# An antibody Fv against a MerR family regulator

This site poses a problem of mixed chemistry. A short glycine-containing loop offers little but backbone, while the helices around it present acids, arginines and patches of hydrocarbon. A binder has to match opposite charges within one footprint while fitting closely against the main chain between them.

The target was a MerR family transcriptional regulator from Nitrospiraceae, possibly a single domain of it: MPDELNPDIDQVIAELFQPESYRREELCTCLGIGHELLDVCLSWELIQVTHTNMQGEEFFSTDAAERLSSALRLHRDLGINWAGVAVALELLDRISELEHTVHTQTKDS

The starting design was an antibody Fv: VH: QVQLQESGPGLVKPSETLSLTCTVSGYSISGPVFWGWIRQPPGKGLEWIGSIFLGRFADYNPSLKTRVTISVDTSKNQFSLKLSSVTAADTAVYYCARWDQAESDNSEFKSFFIGIWGQGTMVTVSS VL: QSALTQPPSASGSPGQSVTISCTGTSSDIGRYNFVSWYQQHPGKAPKLMIYEVSKRPSGVPDRFSGSKSGNTASLTVSGLQAEDEADYYCSSQELPFSDVFGGGTKLTVL

Computed backbone of the complex, before any changes:
């Protein structure tokens, strides 16, 4: 990261290095879902809007798209409700964190 | 009128990479549709290989996932298939395709169908 | 990944009706209306005949119809004609997008 010189410069640099993103309609198309279902998934905090531009358009990261894809598979394949999907995703996040911690500790050993 | 045309070598040696290109005319490859590949071994059925949306979100057949990459070249209005480490089992007619979204009034989930097929190109894997 | 089961062959005489089945599971055909049917003549690319279980794209004759019941989708070809002799494939989607084809049915016109 460059030194903090100017907030406007930092914002320009962040925008130039933004990860790939999807507009709301692109995300819905990509995952084969309607806007109402996306709103349900957002209400369960399964994913988050990455940013909203000055025109009010919502954007989502590639990571959000992948996470929502996993959520949809859990809902469809296992038949569990959205509350159960939210819990499952939190548990998977915790497992990933613990696995990373174990991997880092064994490498340091 | 939208057309898809496959191109690439018809003969590939075992263990090498199969590489095909699909040229899209009459529609921008950056449009909100899926582009992808389907293959058909001689005398056999259709097998979905993979598809890609906006050059970024790709899904692949699990049986091929470790060997397959689909990519988009927006400047040439083309998308491509690379299938590595080929064997005789990869001998097939390869089709490029466009999936279109069905218009649906009340579905939470939207369906797609293959609205446009390329003409197909035969690829033989042989020494 | 789910498999779709079709009979390997079907036959009928000109003017008759033939129905081709496509059996999936409660997680695909049984849950969603994501069934398509494709016709393929020898040496040609497949052609879309039916989408969303029962909808016909423009240019497909109304003697081709589709339906489903439970986990089984069906394609019915009525008023059978010689040019209907072809291979027919069903397909369905899993979510997120993942396309699956049936093994195909060779339709013979006697």
């Amino acid at each position: 990261m460059p030194d903090e010189l100017n907030p406007d410069i930092d914002q320009v640099i962040a925008e130039l290095f933004q990860p790939e993103s999807y507009r709301r309609e692109e995300l819905c198309t990509c995952l084969g879902i309607g806007h109402e279902l996306l709103d349900v998934c957002l209400s369960w905090e399964l994913i988050q809007v990455t940013h909203t531009n000055m025109q009010g358009e919502e954007f989502f990261s590639t990571d959000a798209a992948e996470r929502l894809s996993s959520a949809l598979r859990l809902h469809r394949d296992l038949g569990i409700n959205w509350a159960g999907v939210a819990v499952a995703l939190e548990l998977l996040d915790r497992i990933s964190e613990l696995e990373h911690t174990v991997h880092t500790q064994t490498k340091d050993s | 009128q939208v057309q898809l045309q496959e191109s690439g070598p018809g003969l590939v040696k075992p263990s090498e990479t199969l590489s095909l290109t699909c040229t899209v005319s009459g529609y921008s490859i950056s449009g909100p549709v899926f582009w992808g590949w389907i293959r058909q071994p001689p005398g056999k059925g259709l097998e979905w290989i993979g598809s890609i949306f906006l050059g970024r979100f790709a899904d692949y057949n699990p049986s091929l996932k470790t060997r397959v990459t689909i990519s988009v070249d927006t400047s040439k209005n083309q998308f491509s298939l690379k299938l590595s480490s080929v064997t005789a089992a990869d001998t097939a007619v390869y089709y490029c395709a466009r999936w279109d979204q069905a218009e649906s009034d009340n579905s939470e989930f939207k369906s797609f169908f293959i609205g446009i097929w390329g003409q197909g190109t035969m690829v033989t894997v042989s020494s | 990944q789910s498999a779709l089961t079709q009979p390997p062959s079907a036959s009928g005489s000109p003017g008759q009706s033939v129905t081709i089945s496509c059996t999936g599971t409660s997680s695909d055909i049984g849950r969603y209306n994501f069934v398509s049917w494709y016709q393929q003549h020898p040496g040609k690319a497949p052609k879309l005949m039916i989408y969303e279980v029962s909808k016909r794209p423009s240019g497909v004759p109304d003697r081709f119809s589709g339906s489903k019941s439970g986990n089984t989708a069906s394609l019915t070809v009525s008023g059978l004609q010689a040019e209907d002799e072809a291979d027919y494939y069903c397909s369905s989607q899993e979510l997120p997008f993942s396309d699956v084809f049936g093994g195909g049915t060779k339709l013979t016109v006697l």

Every structure and binding outcome here was predicted, and nothing was measured. H: and L: mark the binder's heavy and light chains, each numbered sequentially, and target residues have no prefix. Each variant was built on and compared with the reference, the best design up to that point.

## F to Y at position H:53, N to D at H:106, F to Y at H:109

The result was a predicted gain, and this variant became the reference. In CDR-H2, H:Y53 lay against E26, T29 and C30, as phenylalanine had. In CDR-H3, H:Y109 kept I33 and L37 but lost L72, while H:106 remained without a steady partner. The unmutated H:K110 gained a salt bridge to E25 and contact with C28, which may have contributed.

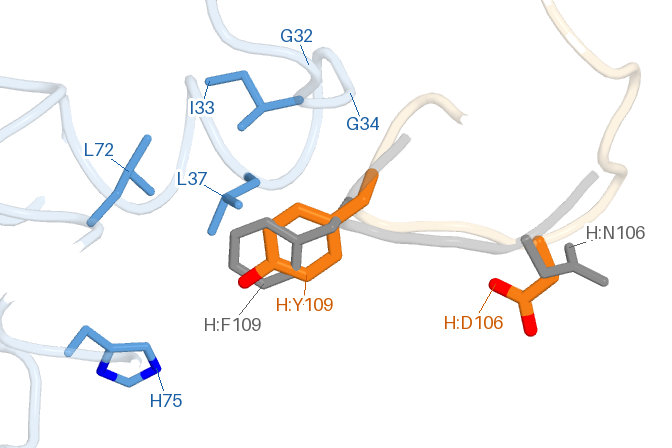
F to Y at H:109 and N to D at H:106 near I33, L37 and L72, with old side chains gray, new ones orange and target residues blue. These views use one predicted model apiece and draw its polar contacts as dashes; a bond that most other predictions lack is treated as absent in the text.

## Y to N at position H:109, L to M at L:95, P to A at L:96

These mutations were expected to reduce affinity. Asparagine only grazed the loop, probably being too small and polar to cover I33 and L37 as the ring had, and H:E108 also lost L37. In CDR-L3, L:M95 reached L72 but gave up G32 and a backbone hydrogen bond to R76, and L:A96 left S69.

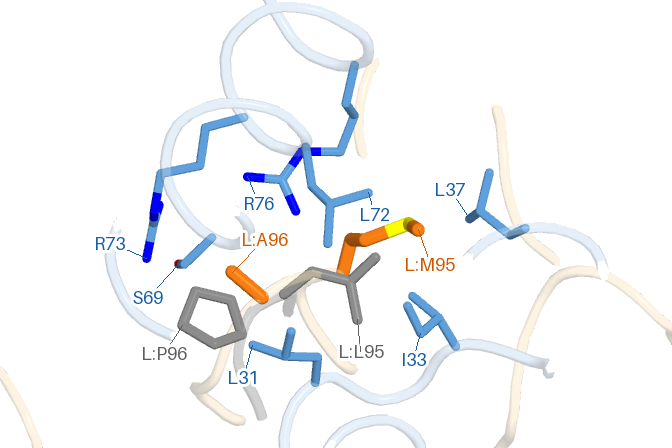
L to M at L:95 and P to A at L:96, with S69, L72 and R76.

## Y to F at position H:53, L to M at H:54, R to H at H:56

The combination was predicted to be tolerated, without displacing the reference. H:H56 exchanged arginine's hydrogen bond to the S21 backbone for one to Y22 and touched T62. H:F53 and H:M54 also reached Y22. These contacts may have offset the losses, which included the bridge from H:K110 to E25.

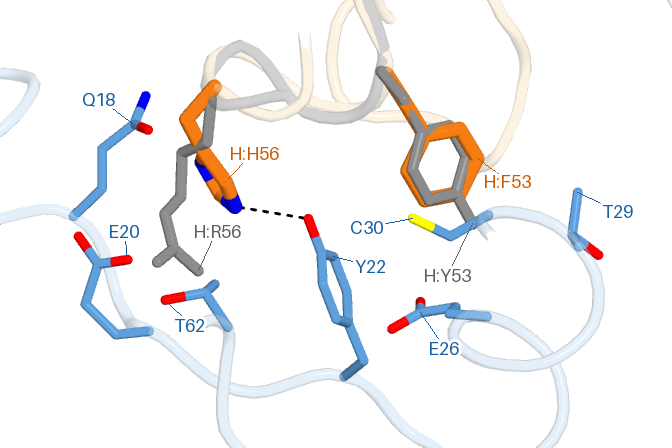
Y to F at H:53 and R to H at H:56 near Y22, E26 and T62, with the old binder superimposed on the new pose.

## D to E at position H:105, E to D at L:94

This pair was expected to enhance affinity and was carried forward. The glutamate at L:94 had only brushed R76, whereas the shorter aspartate formed a salt bridge with R73, suggesting that placement of the charge mattered. L:S27 and L:F34 also engaged R76, although L:L95 lost its hydrogen bond there. H:105 had no steady contact in either form.

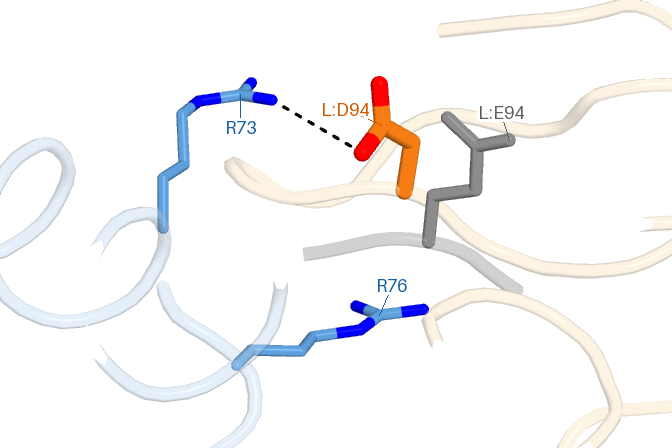
E to D at L:94, beside R73 and R76.

## Y to F at position H:53, F to K at H:112, S to Y at L:27

A predicted loss followed. In CDR-L1, L:Y27 touched D77 and L78 but lacked the backbone hydrogen bond to R76. H:F53 kept T29 and C30 and added E26. H:F112 had merely skimmed T29 and G32, and lysine made no steady contact. Since H:K110 also lost C28, the ring may have been supporting CDR-H3.

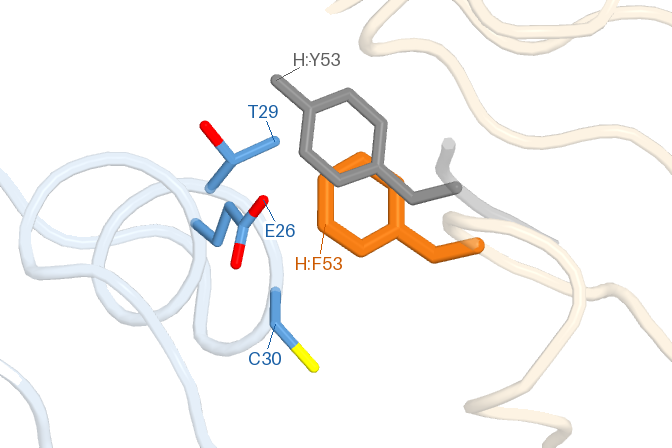
Y to F at H:53, beside E26, T29 and C30.

## F to Q at position H:112, L to R at L:95

The variant was predicted to be damaging. L:L95 had rested against L72 and R76, with its backbone hydrogen-bonded to R73. Arginine retained only a slight touch on R76, plausibly because a cation suited this basic patch poorly. H:Q112 found no steady partner, and H:K110 again lost C28.

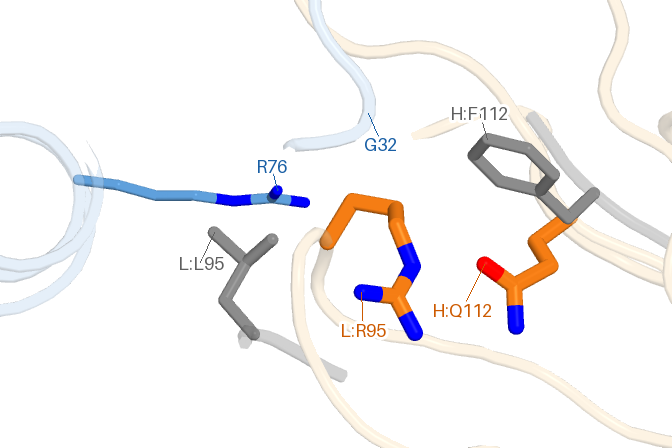
L to R at L:95 and F to Q at H:112, with G32 and R76, the old binder overlaid on the new pose.

## R to L at position H:56, F to D at L:97

Here the predicted loss was large. The complex could not be modelled with confidence, so no new contacts could be read. H:R56 had bonded to the S21 backbone and formed a salt bridge with E26, which a leucine side chain cannot do. L:F97 had shared a main-chain hydrogen bond with C30. Either mutation could have been responsible.

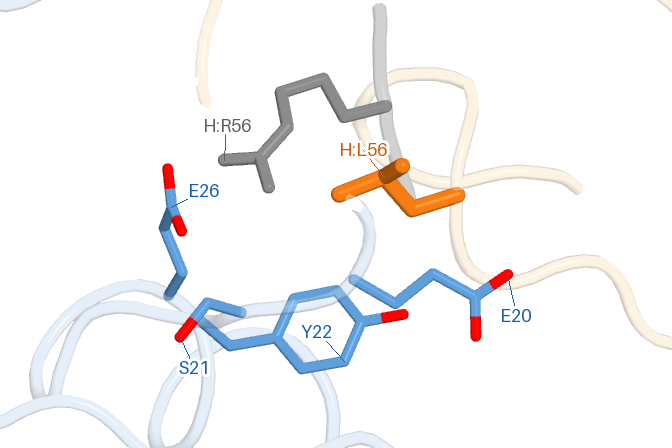
R to L at H:56, with S21, Y22 and E26.

## E to L at position H:108, K to S at H:110, F to G at H:112

This set was expected to reduce affinity sharply. H:L108 preserved the main-chain bond to G34 and the contact with L37. H:S110 kept its main-chain bond to G32 but lost lysine's bridge to E25, hydrogen bond to T29 and packing along C28, G32 and I33. That seemed the likeliest cost, although H:G112 also removed a ring and H:R56 lost its bridge to E26.

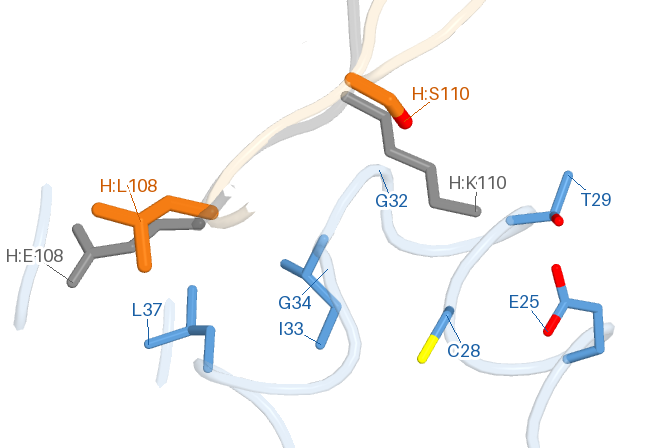
K to S at H:110 and E to L at H:108, with E25, T29, G32, G34 and L37.

## Y to F at position H:109, F to L at L:34

Predicted affinity was essentially unchanged, and the reference stood. H:F109 covered I33 and L37 as tyrosine had, suggesting that the hydroxyl was dispensable. L:L34 lost the aromatic contact with R76, while L:D94 gained a salt bridge to that arginine, perhaps in compensation.

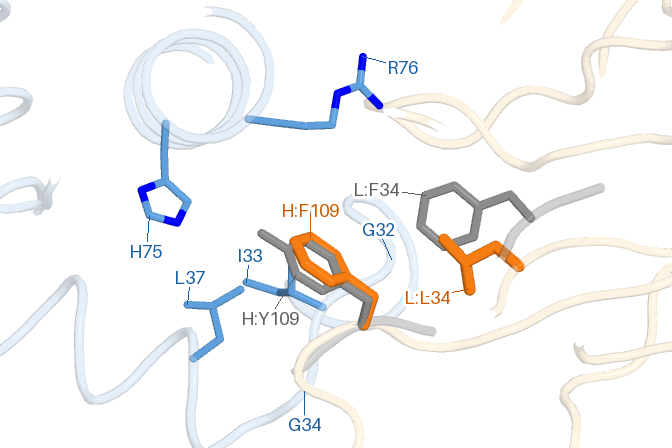
Y to F at H:109 and F to L at L:34, with I33, L37 and R76.

## P to E at position H:32, S to P at H:107, Y to D at L:32

These mutations were predicted to be neutral and were not retained. H:P107 gave up serine's hydrogen bond to E36. L:D32 traded tyrosine's packing against R76 for a backbone hydrogen bond, while L:S27 lost its own bond to that residue. H:32, in CDR-H1, had no steady contact before or after.

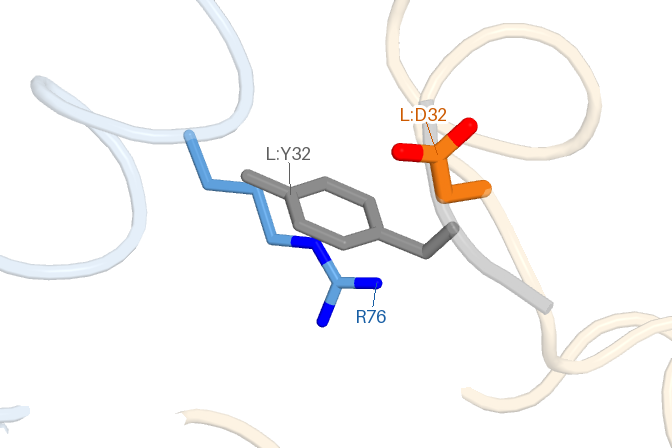
Y to D at L:32, beside R76.

## L to N at position H:54, S to Y at L:27, Q to E at L:93

The outcome was a predicted loss. H:N54 lost leucine's contact with E26, and nearby H:F57 came away from Y22 and E26. L:Y27 touched only L78, and both it and L:E93 lacked their predecessors' backbone hydrogen bonds to R76. Adding an acid near the arginines was apparently not enough to offset these losses.

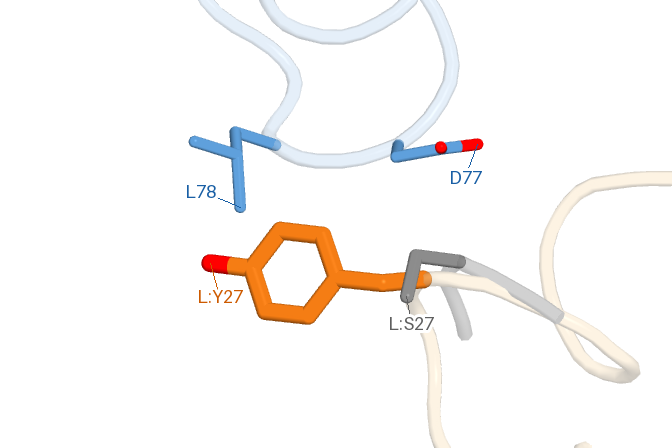
S to Y at L:27 near D77 and L78, with the old binder superimposed on the new pose.

## S to G at position H:107, S to L at L:27, F to L at L:97

All three together were predicted to be tolerated, leaving the reference in place. Unlike tyrosine, L:L27 preserved the backbone bond to R76, along with the D77 contact. L:L97 replaced the main-chain bond to C30 with packing against C30 and G32. H:G107 lost the hydrogen bond to E36, at no evident net cost.

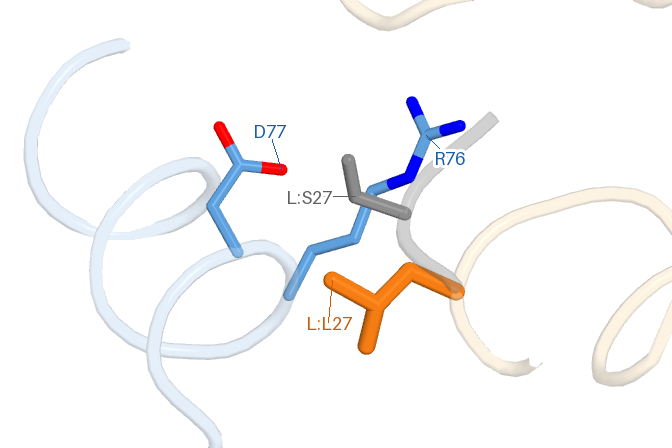
S to L at L:27, beside R76 and D77.

## E to T at position H:108, R to G at L:31, D to W at L:99

This variant was predicted to be advantageous and became the reference. H:T108 held G34 and L37 as glutamate had. L:G31 lost a hydrogen bond to the H75 backbone, and L:99 remained without steady contact. Elsewhere, L:D94 bridged to R76, L:L95 reached G32 and L:P96 reached L31. Removing charges near like charges, around E36 and R76, may have helped, but the mutated residues' own contacts did not explain the gain.

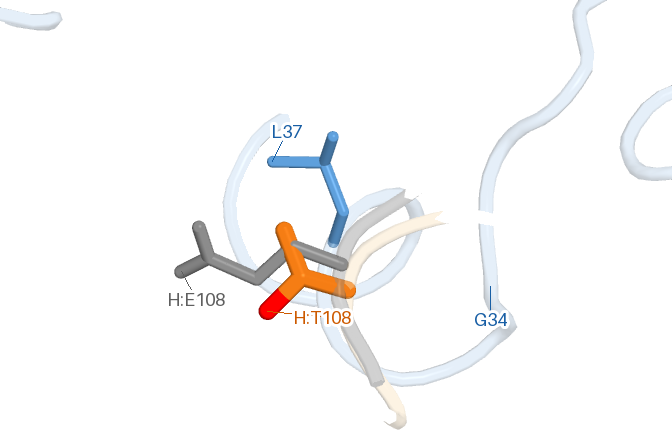
E to T at H:108, beside G34 and L37.

## P to E at position H:32, S to P at H:107, Y to D at L:32

On the new reference, this previously neutral set was expected to enhance affinity, and it was kept. H:P107 again lost the bond to E36 but now made a main-chain hydrogen bond with G34. Its neighbor H:D106 settled against G34 and H35 and bonded to the H35 backbone. Neither H:E32 nor L:D32 made steady contact. Proline may have favored a better-fitting CDR-H3 conformation that depended on the intervening mutations, perhaps the adjacent threonine.

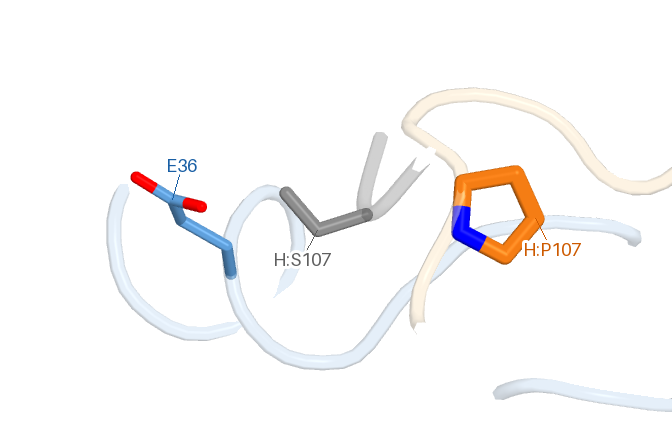
S to P at H:107, beside E36.

## F to L at position H:34, K to H at H:110, F to I at H:112

A large predicted loss resulted, and the binder could not be placed reliably. H:K110 had run along C28, T29, G32 and I33 and paired with E25. Histidine, shorter and mostly uncharged, would struggle to do the same. However, the aromatic rings of H:F34 and H:F112 near T29 were removed too, so the cause stayed unresolved.

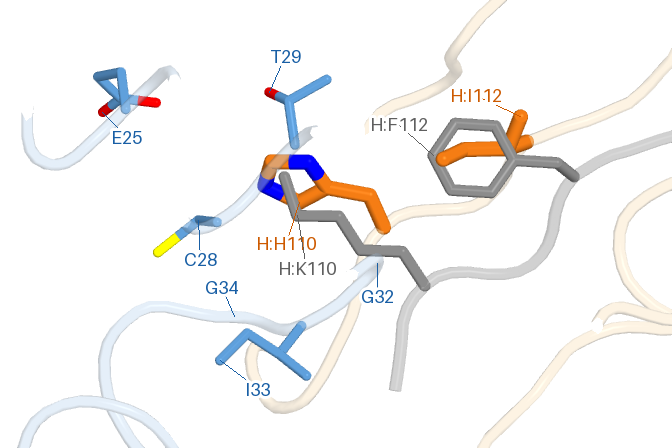
K to H at H:110 and F to I at H:112, with E25, C28, T29, G32 and I33.

## R to L at position H:56, Y to F at H:109, S to I at L:26

The variant was predicted to be severely damaging. Its pose shifted, and H:L56 touched E26 without the salt bridge or the S21 hydrogen bond. H:L54 lost E26, and H:F57 lost both Y22 and E26. H:F109 kept tyrosine's contacts, and L:26 still only grazed D77. With both leucine variants faring so poorly, a polar anchor at H:56 appeared important.

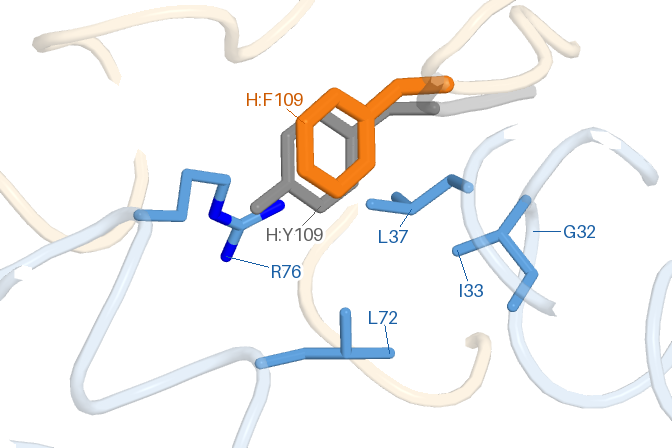
Y to F at H:109 near I33, L37 and R76, with the old binder overlaid on the new pose.

## L to F at position H:54, F to L at H:57, D to G at H:106

These mutations were expected to reduce affinity greatly. H:F54 still touched E26. H:L57 kept C30 and gained a backbone hydrogen bond to Y22, but lost the ring's packing against Y22 and E26. H:G106 lost the hydrogen bonds to the H35 and E36 backbone, and H:P107 let go of G34. Weakening either loop could have accounted for the result.

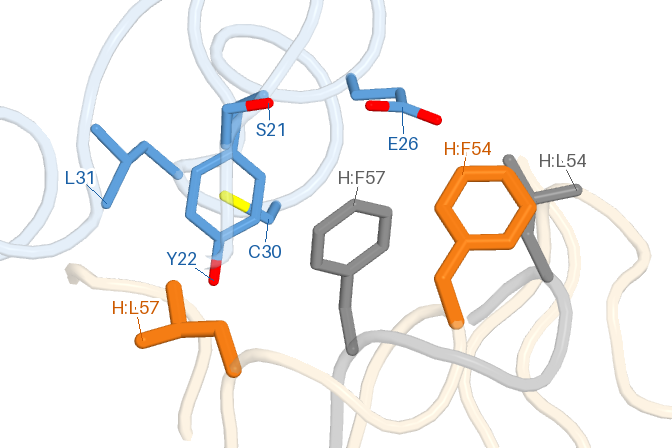
F to L at H:57 and L to F at H:54, with Y22, E26 and C30.

## The resulting design

The best design overall was the reference formed when H:E32, H:P107 and L:D32 were accepted: VH: QVQLQESGPGLVKPSETLSLTCTVSGYSISGEVFWGWIRQPPGKGLEWIGSIYLGRFADYNPSLKTRVTISVDTSKNQFSLKLSSVTAADTAVYYCARWDQAESEDPTYKSFFIGIWGQGTMVTVSS VL: QSALTQPPSASGSPGQSVTISCTGTSSDIGGDNFVSWYQQHPGKAPKLMIYEVSKRPSGVPDRFSGSKSGNTASLTVSGLQAEDEADYYCSSQDLPFSWVFGGGTKLTVL

It also carried H:Y53, H:E105, H:D106, H:T108, H:Y109, L:G31, L:D94 and L:W99. Its predicted binding was far better than that of the start, and its interface was modelled with confidence.

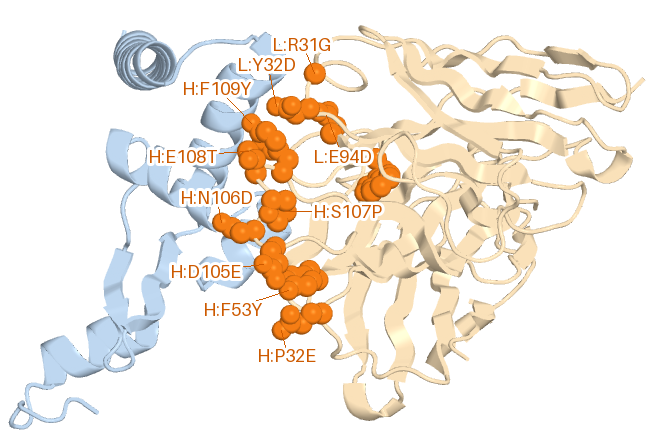
The final complex, with the target pale blue, the binder pale orange and side chains that differ from the start as orange spheres.

## What this target wants

Mutations always came in groups, so these preferences are inferences. The predictions favored CDR-H3 running along the G32 to L37 stretch, with main-chain bonds from H:107, H:108 and H:110. They favored aspartate at H:106 for the H35 and E36 backbone, proline and threonine together at H:107 and H:108, an aromatic ring at H:109 over I33 and L37, and lysine at H:110 reaching E25.

In CDR-H2, they favored arginine at H:56 for S21 and E26, though histidine was tolerated in one combination. Around it, aromatics at H:53 and H:57 and a hydrophobic residue at H:54 covered the surface from Y22 to C30. On the light chain, leucine suited L:95 against L72 and R76. Aspartate was favored at L:94, although in the final model it lay near the like-charged D77 and no longer formed a salt bridge.

The predictions argued against leucine at H:56, a small polar residue at H:109, shortening H:K110, arginine at L:95 and tyrosine at L:27. Every variant that replaced H:F112 also lost ground, despite its slight contact with the target. Finally, a neutral combination could be worth revisiting once its neighbors had changed.